Self-study questions on a nanobody for the endoribonuclease YbeY

The target is the endoribonuclease YbeY from Bacillota; the sequence used may be one domain of it.

Target sequence: MEIMISYSDQKYCNEETEQLILKVLKKGAELQKLPEDAELGVLICGAERIHELNRDYRGIDAPTDVLSFALNEGEDYIPEEEKALGDIILNIDRAKEQAHMYGHSEEREMAYLSVHGFLHILGYDHYEAEEKKEMRKAEEDILGACGLQRVVTEGKIERKENETGEING

Starting nanobody, numbered sequentially along the chain: QVQLVESGGGLVQAGGSLRLSCAASGSTFSLYPMGWYRQAPGKERELVAAISVIVGMPYYADSVKGRFTISRDNAKNTVYLQMNSLKPEDTAVYYCAALDLLDGETYWGQGTQVTVSS

Predicted structure:
């Protein structure tokens, strides 16, 4: 998988963060059996930039933790055989806050949000119980393959599900 | 409604270069993934290149990889297709396209003819 990582601000540039995101998304592509030459964009940003995008594309005047812009679900725009997946927008400030709030490492939380956005681009969702179960299994399979298994502790695994910005219906 | 106007087409000899432009109006350009398609007579329209809306990730058909470059300039509301090392099989009408992510509709320009002579 070809991954282009960009930043809304140079202050978010971090080689360890880049390598983490590349690792989990490349493993995700392997486990999801995507073409080796599939292409994906990632924007690493803070709350301000993702707030603007959430407002402009979803009509929600609030920040969020991750947005996804799928290109491979449009019937007329990009044919099904094309390898263009879309963009993931990651709020790294929110990832750090959520790591602290939930008692996870920052590494685990950043990886989770990246994988979560990636699976939304592939058409996973979490609106119905069966779909949510499938998505959570795929998330843990990818994270587990990267050595980032969920550490289950009572009262620390409650996570509020955030909606992704998948716009193609 | 977004309106798209292509320019820069013409007649060129094989091995030559052209730069296509697509000016967008009537809507916020930065909200649309953009692409270039082409259609030769009697053939189906095919994707040539696309560029994602947020990251600006370029995507190319295998037949044009390494020869064509897509880019966007949000300040000018314009997407470009730089076409190098042109071949007779690149002869087609080239269309600019914009995807409205909210309704799933694709908006098309009128097209610009590119003719590559041997």
């Amino acid at each position: 998988m070809e991954i282009m990582i960009s930043y809304s601000d140079q202050k978010y540039c971090n080689e360890e963060t880049e390598q983490l995101i590349l690792k989990v998304l490349k493993k995700g592509a392997e486990l999801q059996k995507l073409p080796e030459d599939a292409e994906l964009g990632v924007l690493i940003c803070g709350a301000e930039r993702i707030h603007e995008l959430n407002r402009d594309y979803r009509g929600i005047d609030a920040p969020t933790d991750v947005l996804s812009f799928a290109l491979n679900e449009g019937e007329d725009y990009i044919p099904e055989e094309e390898k263009a997946l879309g963009d993931i927008i990651l709020n790294i400030d929110r990832a750090k806050e959520q790591a602290h709030m939930y008692g996870h490492s920052e590494e685990r939380e950043m990886a989770y949000l990246s994988v979560h956005g990636f699976l939304h681009i592939l058409g996973y969702d979490h609106y119905e119980a069966e779909e949510k179960k499938e998505m959570r299994k795929a998330e843990e399979d990818i994270l587990g393959a990267c050595g980032l298994q969920r550490v289950v502790t009572e009262g620390k695994i409650e996570r509020k599900e955030n909606e992704t910005g998948e716009i193609n219906g | 409604q977004v309106q798209l106007v292509e320019s820069g087409g013409g007649l060129v000899q094989a091995g030559g270069s052209l730069r296509l432009s697509c000016a967008a109006s009537g809507s916020t350009f930065s909200l649309y993934p953009m692409g270039w398609y082409r259609q030769a007579p009697g053939k189906e329209r095919e994707l040539v290149a696309a560029i994602s809306v947020i990251v600006g990730m370029p995507y190319y058909a295998d037949s044009v990889k390494g020869r064509f470059t897509i880019s966007r300039d949000n300040a000018k509301n314009t997407v470009y297709l730089q076409m190098n090392s042109l071949k007779p099989e690149d002869t087609a009408v080239y269309y600019c396209a914009a995807l409205d992510l909210l309704d799933g509709e694709t908006y098309w320009g009128q097209g610009t003819q590119v003719t590559v002579s041997s």

The structures and binding changes described here are a computational model's predictions, not observations.

The first variant carries three mutations: aspartate in place of Leu31 in CDR1, and glutamine in place of Leu101 and leucine in place of Thr106, both in CDR3. How does it compare with the starting design?

Result: It is predicted to bind more weakly, so the start remains the running best. There, Leu31 packs on the target's Tyr57 and Leu101 on its Ile167, while Thr106 only brushes Asp76 and Tyr77. The model finds no reliable placement for the variant. Probably the charged and polar replacements cannot restore the greasy contacts.

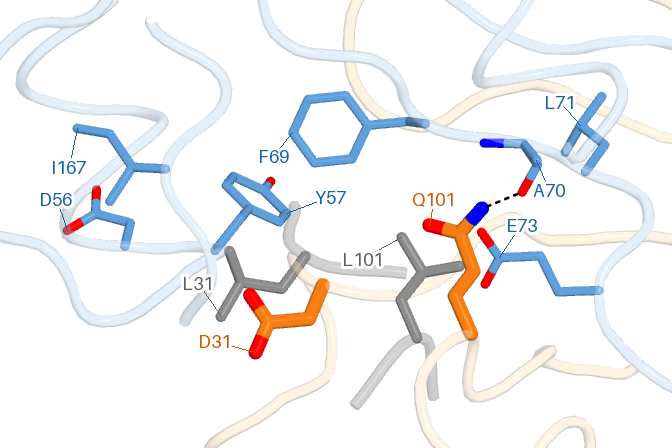
Aspartate in place of Leu31 and glutamine in place of Leu101 (old side chains gray, new ones orange), with target residues including Tyr57, Phe69 and Ile167 in blue. These views use one predicted model apiece and draw its polar contacts as dashes; some don't hold up in repeat predictions, and the text doesn't count them.

What happens with lysine in place of Tyr59 in CDR2, plus proline in place of Leu99 and aspartate in place of Leu101 in CDR3?

Result: This variant scores far below the running best, which stays unchanged. Tyr59 packs on the target's Glu39 and Ala84, Leu99 on Tyr77 and Leu101 on Ile167. The new complex has no trustworthy pose, so the fate of each contact is unknown. Losing three packing side chains at once is a likely reason.

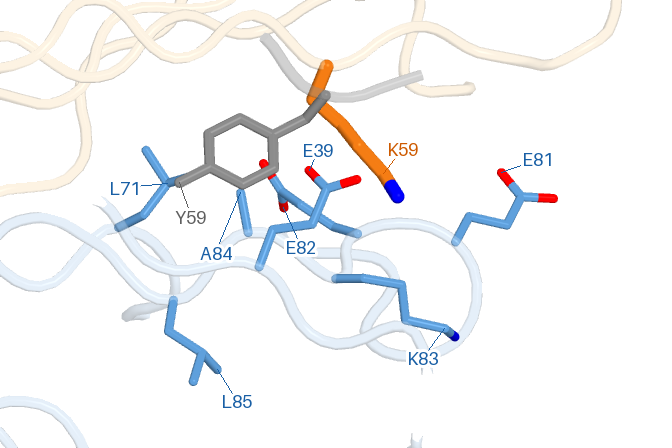
Lysine in place of Tyr59, with the target's Glu39, Lys83 and Ala84 among the residues drawn.

Next come arginine in place of Met34 in CDR1, isoleucine in place of Val53 in CDR2 and arginine in place of Gly104 in CDR3. Does the trio help or hurt?

Result: It is predicted to bind far more tightly and becomes the running best. Met34 offers only a backbone hydrogen bond to the target's Tyr77; Arg34 packs on Leu71 and its side chain bonds to that residue's backbone. Val53 brushes Tyr57 and Asp87, whereas Ile53 packs on Leu71. Gly104 has no steady contact, but Arg104 forms a salt bridge with Glu73, despite lying near the like-charged Arg58. The pose also shifts, so the gain belongs to the trio, perhaps through added charge pairing and packing.

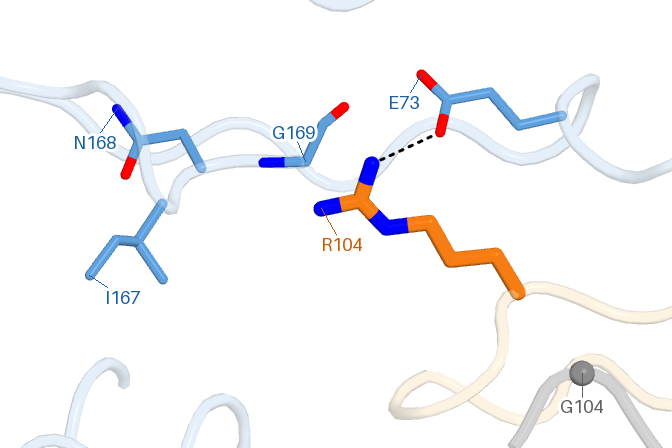
Arginine in place of Gly104, with the target's Glu73, Ile167, Asn168 and Gly169.

From this new design, try leucine in place of Arg34, tyrosine in place of Gly56 and glycine in place of Tyr59, the last two in CDR2. What follows?

Result: The variant scores far below the running best and is dropped. Leu34 has no steady contact, where Arg34 held the target's Leu71. Tyr56 merely brushes Met4, little different from Gly56. Gly59 only grazes Glu39 and Ala84, where Tyr59 packs on both and on Lys83. New CDR3 packing on Glu73 and Gly74 does not compensate. Glycine has no side chain to pack with, which probably contributes.

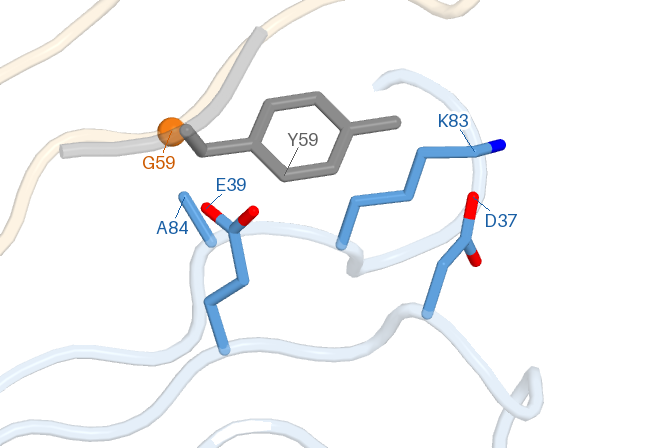
Glycine in place of Tyr59, with the target's Asp37, Glu39, Lys83 and Ala84.

Two CDR2 mutations come next: glutamate in place of Ser52 and glutamine in place of Tyr59. Is the pair an improvement?

Result: It is predicted to bind far more weakly, and the running best stands. Ser52 packs on the target's Gly86 and hydrogen-bonds to Asp87; Tyr59 packs on Glu39, Lys83 and Ala84. No dependable pose emerges for the variant. Glutamate would bring a negative charge towards Asp87, so repulsion is a plausible cause.

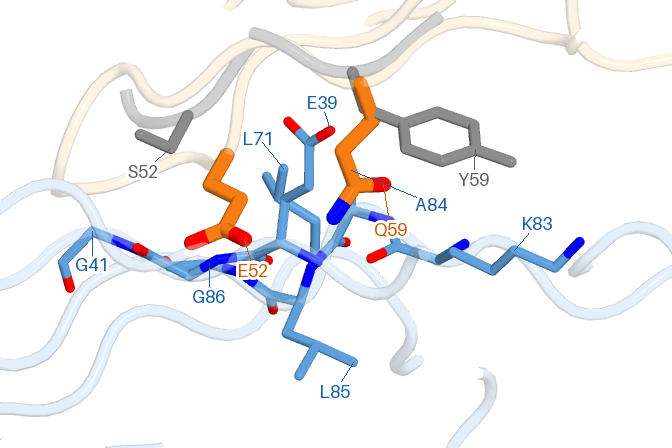
Glutamate in place of Ser52 and glutamine in place of Tyr59, the variant laid onto the earlier design's pose, with the target's Glu39, Lys83, Ala84 and Gly86 among the residues drawn.

What about phenylalanine in place of Ala50 and asparagine in place of Ser52, both in CDR2, with tyrosine in place of Glu105 in CDR3?

Result: Again the score falls far below the running best, which is kept. Ala50 only brushes the target's Ala84, Ser52 contacts Gly86 and Asp87, and Glu105 sits near the like-charged Glu75. Removing that last negative charge does not rescue the variant, whose pose is unreliable. The much larger Phe50 may not fit, though the contacts cannot confirm it.

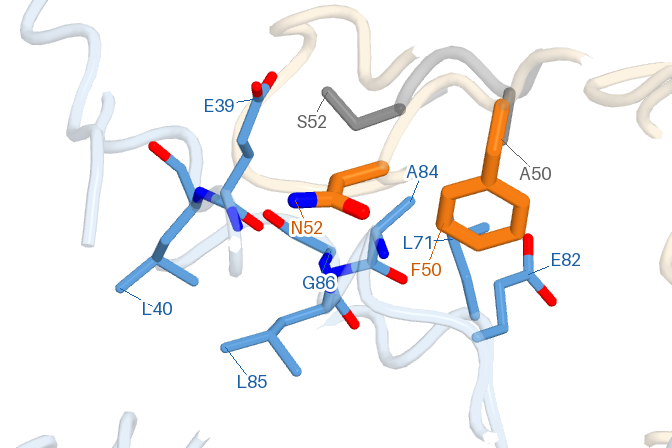
Phenylalanine in place of Ala50 and asparagine in place of Ser52, the variant laid onto the earlier design's pose, with the target's Glu39, Ala84 and Gly86 among the residues drawn.

Now CDR2 takes histidine in place of Ser52, phenylalanine in place of Ile53 and aspartate in place of Tyr59. What does the model say?

Result: Far weaker binding is predicted, and nothing is carried forward. At stake are Ser52's hydrogen bond to the target's Asp87, Ile53's packing on Leu71 and Tyr59's packing on Glu39, Lys83 and Ala84. The variant's placement is too uncertain to trace them. Asp59 would give up aromatic packing and put a negative charge near Glu39, a likely handicap.

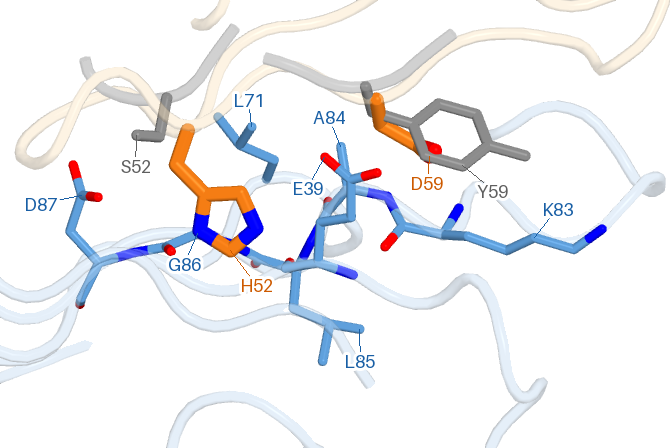
Histidine in place of Ser52 and aspartate in place of Tyr59, the variant laid onto the earlier design's pose, with the target's Glu39, Lys83 and Asp87 among the residues drawn.

Staying in CDR2, consider leucine in place of Ile51, asparagine in place of Ile54 and tyrosine in place of Pro58. Can the loop accept them?

Result: The variant scores far below the running best, which survives. Ile51 and Pro58 only brush the target's Leu71 and Glu39, but Ile54 packs on Leu53, Tyr57, Phe69, Asp87 and Ile89. No confident pose replaces this arrangement. A polar asparagine probably suits such greasy surroundings poorly.

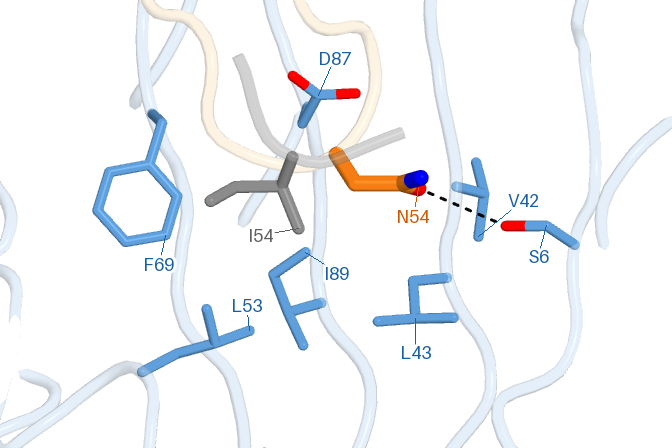
Asparagine in place of Ile54, with the target's Leu53, Phe69, Asp87 and Ile89 among the residues drawn.

A milder-looking set is valine in place of Ile54, phenylalanine in place of Tyr59 and phenylalanine in place of Arg104. How does it fare?

Result: It is predicted to bind far more weakly, so the running best is unchanged. Val54 keeps most of the packing but loses the target's Tyr57. Phe59 keeps Glu39 and Ala84 but not Lys83. Phe104 packs on Gly169 and forfeits the salt bridge with Glu73, which an uncharged ring cannot make. Asp62 gains a salt bridge with Lys83, evidently not enough.

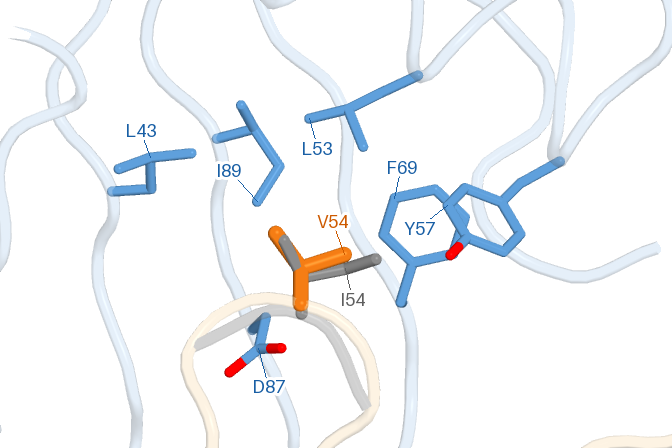
Valine in place of Ile54, with the target's Leu53, Tyr57, Phe69 and Ile89 among the residues drawn.

Suppose instead that threonine goes in place of Ser52 and lysine in place of Arg104. Better or worse?

Result: This variant scores above the running best and takes its place. Thr52 keeps the hydrogen bond to the target's Asp87 and packs on Leu71, Gly86 and Asp87. Lys104 keeps the salt bridge with Glu73 and adds a backbone bond to Gly74, while losing Arg104's bond to the backbone of Gly169. Threonine's extra methyl group may help, but the two mutations are not separated.

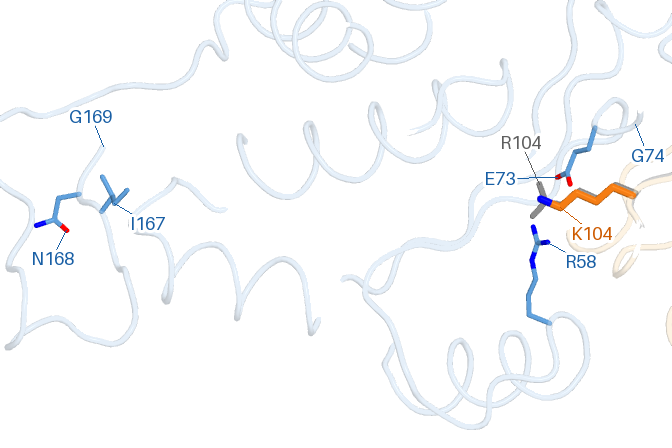
Lysine in place of Arg104, with the target's Arg58, Glu73, Gly74 and Gly169 among the residues drawn.

With that design as the base, what do serine in place of Phe29 and isoleucine in place of Leu31, both in CDR1, and arginine in place of Lys104 do?

Result: The score is about level with the running best, which is retained. Phe29 only brushed the target's Asp56, and position 31 has no steady contact before or after. Arg104 loses the salt bridge with Glu73 and the bond to Gly74, but regains one to the backbone of Gly169. Gains and losses may simply balance.

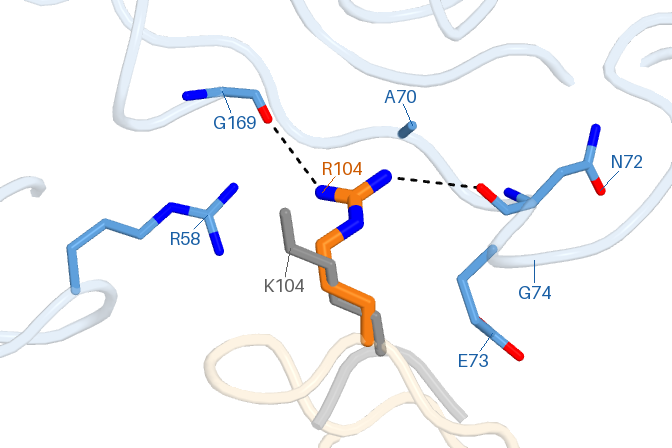
Arginine in place of Lys104, with the target's Arg58, Glu73, Gly74 and Gly169 among the residues drawn.

Would methionine in place of Tyr32 in CDR1 and isoleucine in place of Leu102 in CDR3 be tolerated?

Result: Binding is predicted to be weaker, and the running best stays. Met32 still packs on the target's Tyr57, and position 102 has no steady contact either way. The visible losses are elsewhere: Ile53 leaves Tyr57 and Leu71, and Lys104 stops packing on Glu73. Why these mutations cause that is not clear from the contacts.

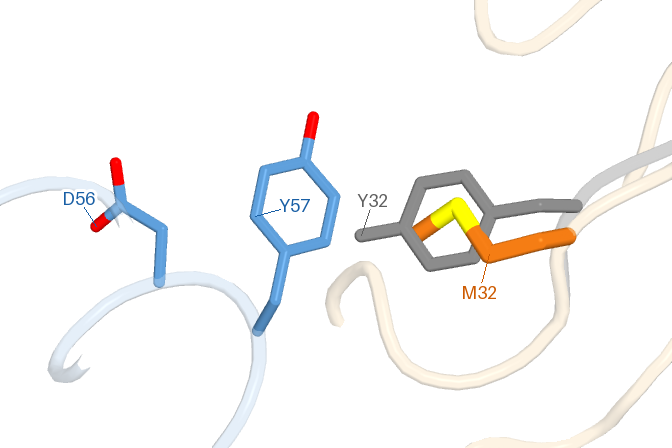
Methionine in place of Tyr32, with the target's Asp56 and Tyr57.

Is isoleucine a good stand-in for Tyr59 when methionine also replaces Thr106?

Result: The pair scores below the running best and is not kept. Ile59 still packs on the target's Glu39, Lys83 and Ala84, but Tyr59's hydrogen bond to Asp37 disappears, as expected for a side chain without a polar group. Met106 merely brushes Asn72, and Ile53 loses Leu71.

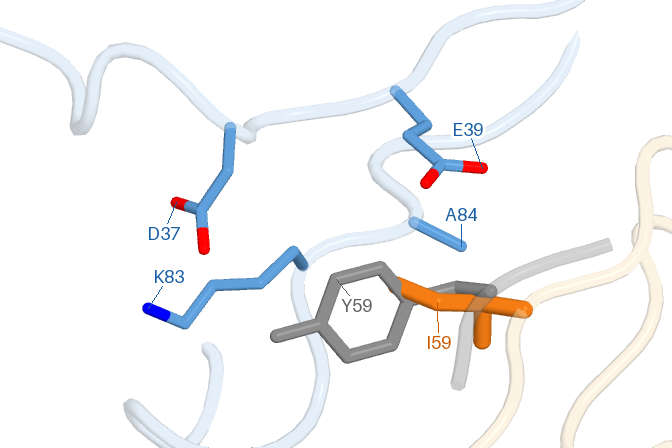
Isoleucine in place of Tyr59, with the target's Asp37, Glu39, Lys83 and Ala84.

The same isoleucine in place of Tyr59 now joins tyrosine in place of Arg34 and alanine in place of Pro58. What changes?

Result: Much weaker binding is predicted, with no change to the running best. Arg34 packs on the target's Leu71 and forms a salt bridge with Glu81; uncharged Tyr34 finds no steady contact. Ala58 brushes Glu39, much as Pro58 did, and Ile59 keeps only Ala84. The pose shifts, and Tyr32 leaves Tyr57.

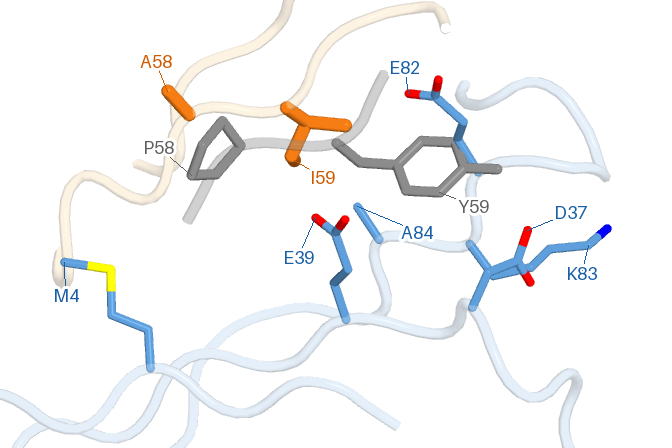
Isoleucine in place of Tyr59 and alanine in place of Pro58, with the target's Asp37, Glu39, Lys83 and Ala84 among the residues drawn.

What if tyrosine replaces both Arg34 and Thr52, and lysine replaces Leu101?

Result: The variant scores far below the running best, which holds. It puts at risk Arg34's salt bridge with the target's Glu81, Thr52's contacts with Leu71, Gly86 and Asp87, and Leu101's packing on Tyr57 and Phe69. No reliable pose shows what remains. A charged lysine is probably a poor substitute for leucine against those aromatic rings.

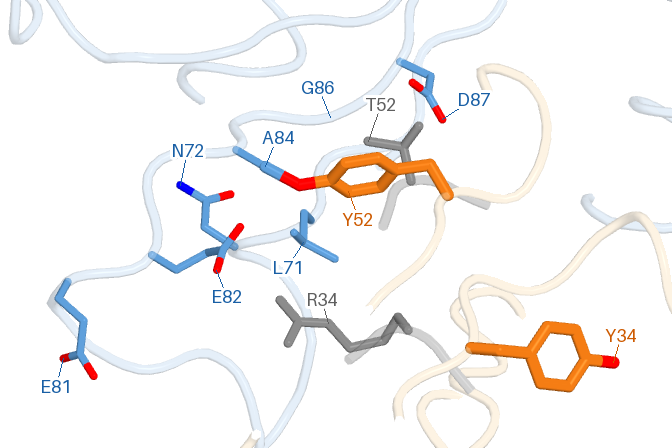
Tyrosine in place of Thr52 and of Arg34, with the target's Leu71, Glu81, Gly86 and Asp87 among the residues drawn.

Consider glutamine in place of Arg34 with tryptophan in place of Tyr59. Does keeping polarity at one site and aromaticity at the other suffice?

Result: Not according to the model, which predicts weaker binding; the running best remains. Gln34 still packs on the target's Leu71 but, being neutral, loses the salt bridge with Glu81. Trp59 keeps Glu39, Lys83 and Ala84 but not the hydrogen bond to Asp37.

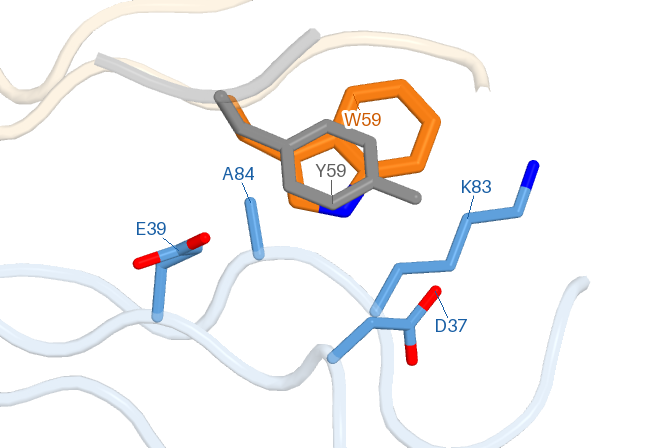
Tryptophan in place of Tyr59, with the target's Asp37, Glu39, Lys83 and Ala84.

Finally, isoleucine in place of Leu31 and arginine in place of Lys104 return, now with alanine in place of Pro33 in CDR1. Where does this land?

Result: It scores above the running best and replaces it. Ile31 gains a backbone hydrogen bond to the target's Tyr57, and Ala33 brushes Leu71. Arg104 loses its contacts with Glu73 and Gly74, leaving only the like-charged Arg58 nearby. The pose shifts: Phe29 packs on Asp56, and Tyr32 packs on Phe69 and bonds to its backbone. This stronger CDR1 contact may outweigh the losses, but no single mutation can be credited.

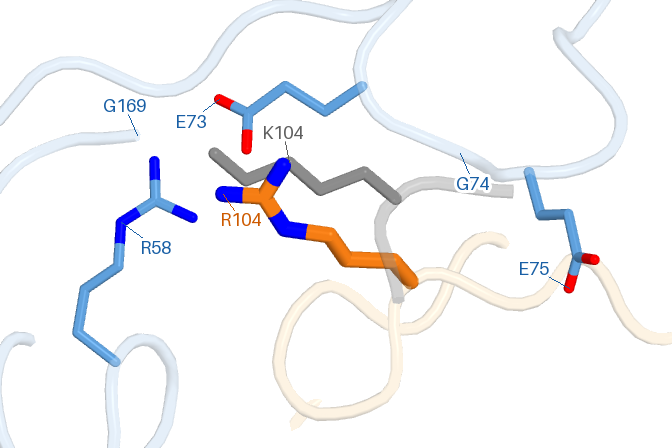
Arginine in place of Lys104, with the target's Arg58, Glu73, Gly74 and Gly169 among the residues drawn.

This last variant is the overall best, predicted to bind far more tightly than the start.

Final nanobody sequence: QVQLVESGGGLVQAGGSLRLSCAASGSTFSIYARGWYRQAPGKERELVAAITIIVGMPYYADSVKGRFTISRDNAKNTVYLQMNSLKPEDTAVYYCAALDLLDRETYWGQGTQVTVSS

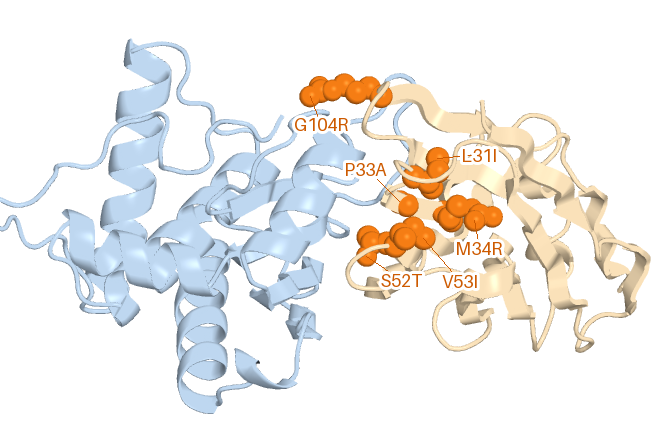
The whole final complex, target pale blue and binder pale orange, with side chains that differ from the start as orange spheres.

What, then, does this target want from a binder? The predictions favor a greasy CDR2 tip: Ile54 against Leu53, Tyr57 and Phe69, with Val55 and Met57, never varied, packing alongside around Met4. Asparagine or valine at 54 appears only in losing combinations. Position 52 favors a small hydroxyl side chain beside Asp87; glutamate, asparagine, histidine and tyrosine all occur in far weaker variants. Tyr59 is worth keeping, since all seven replacements tried sit in losing variants, though never alone. In CDR1, Tyr32 reaches Tyr57, Phe69 and Asp87, and Ile31 adds a backbone bond. Arg34 outlasts leucine, tyrosine and glutamine, yet shows no listed contact in the final pose, so its role there is uncertain. In CDR3, Leu101 should stay greasy against Tyr57 and Phe69, while position 104 accepts lysine or arginine, even with Arg58 close by. Avoid negative charge near Glu39 and Asp87, and polar groups facing the greasy patch. Most mutations were tested together, so these are leanings, not proofs.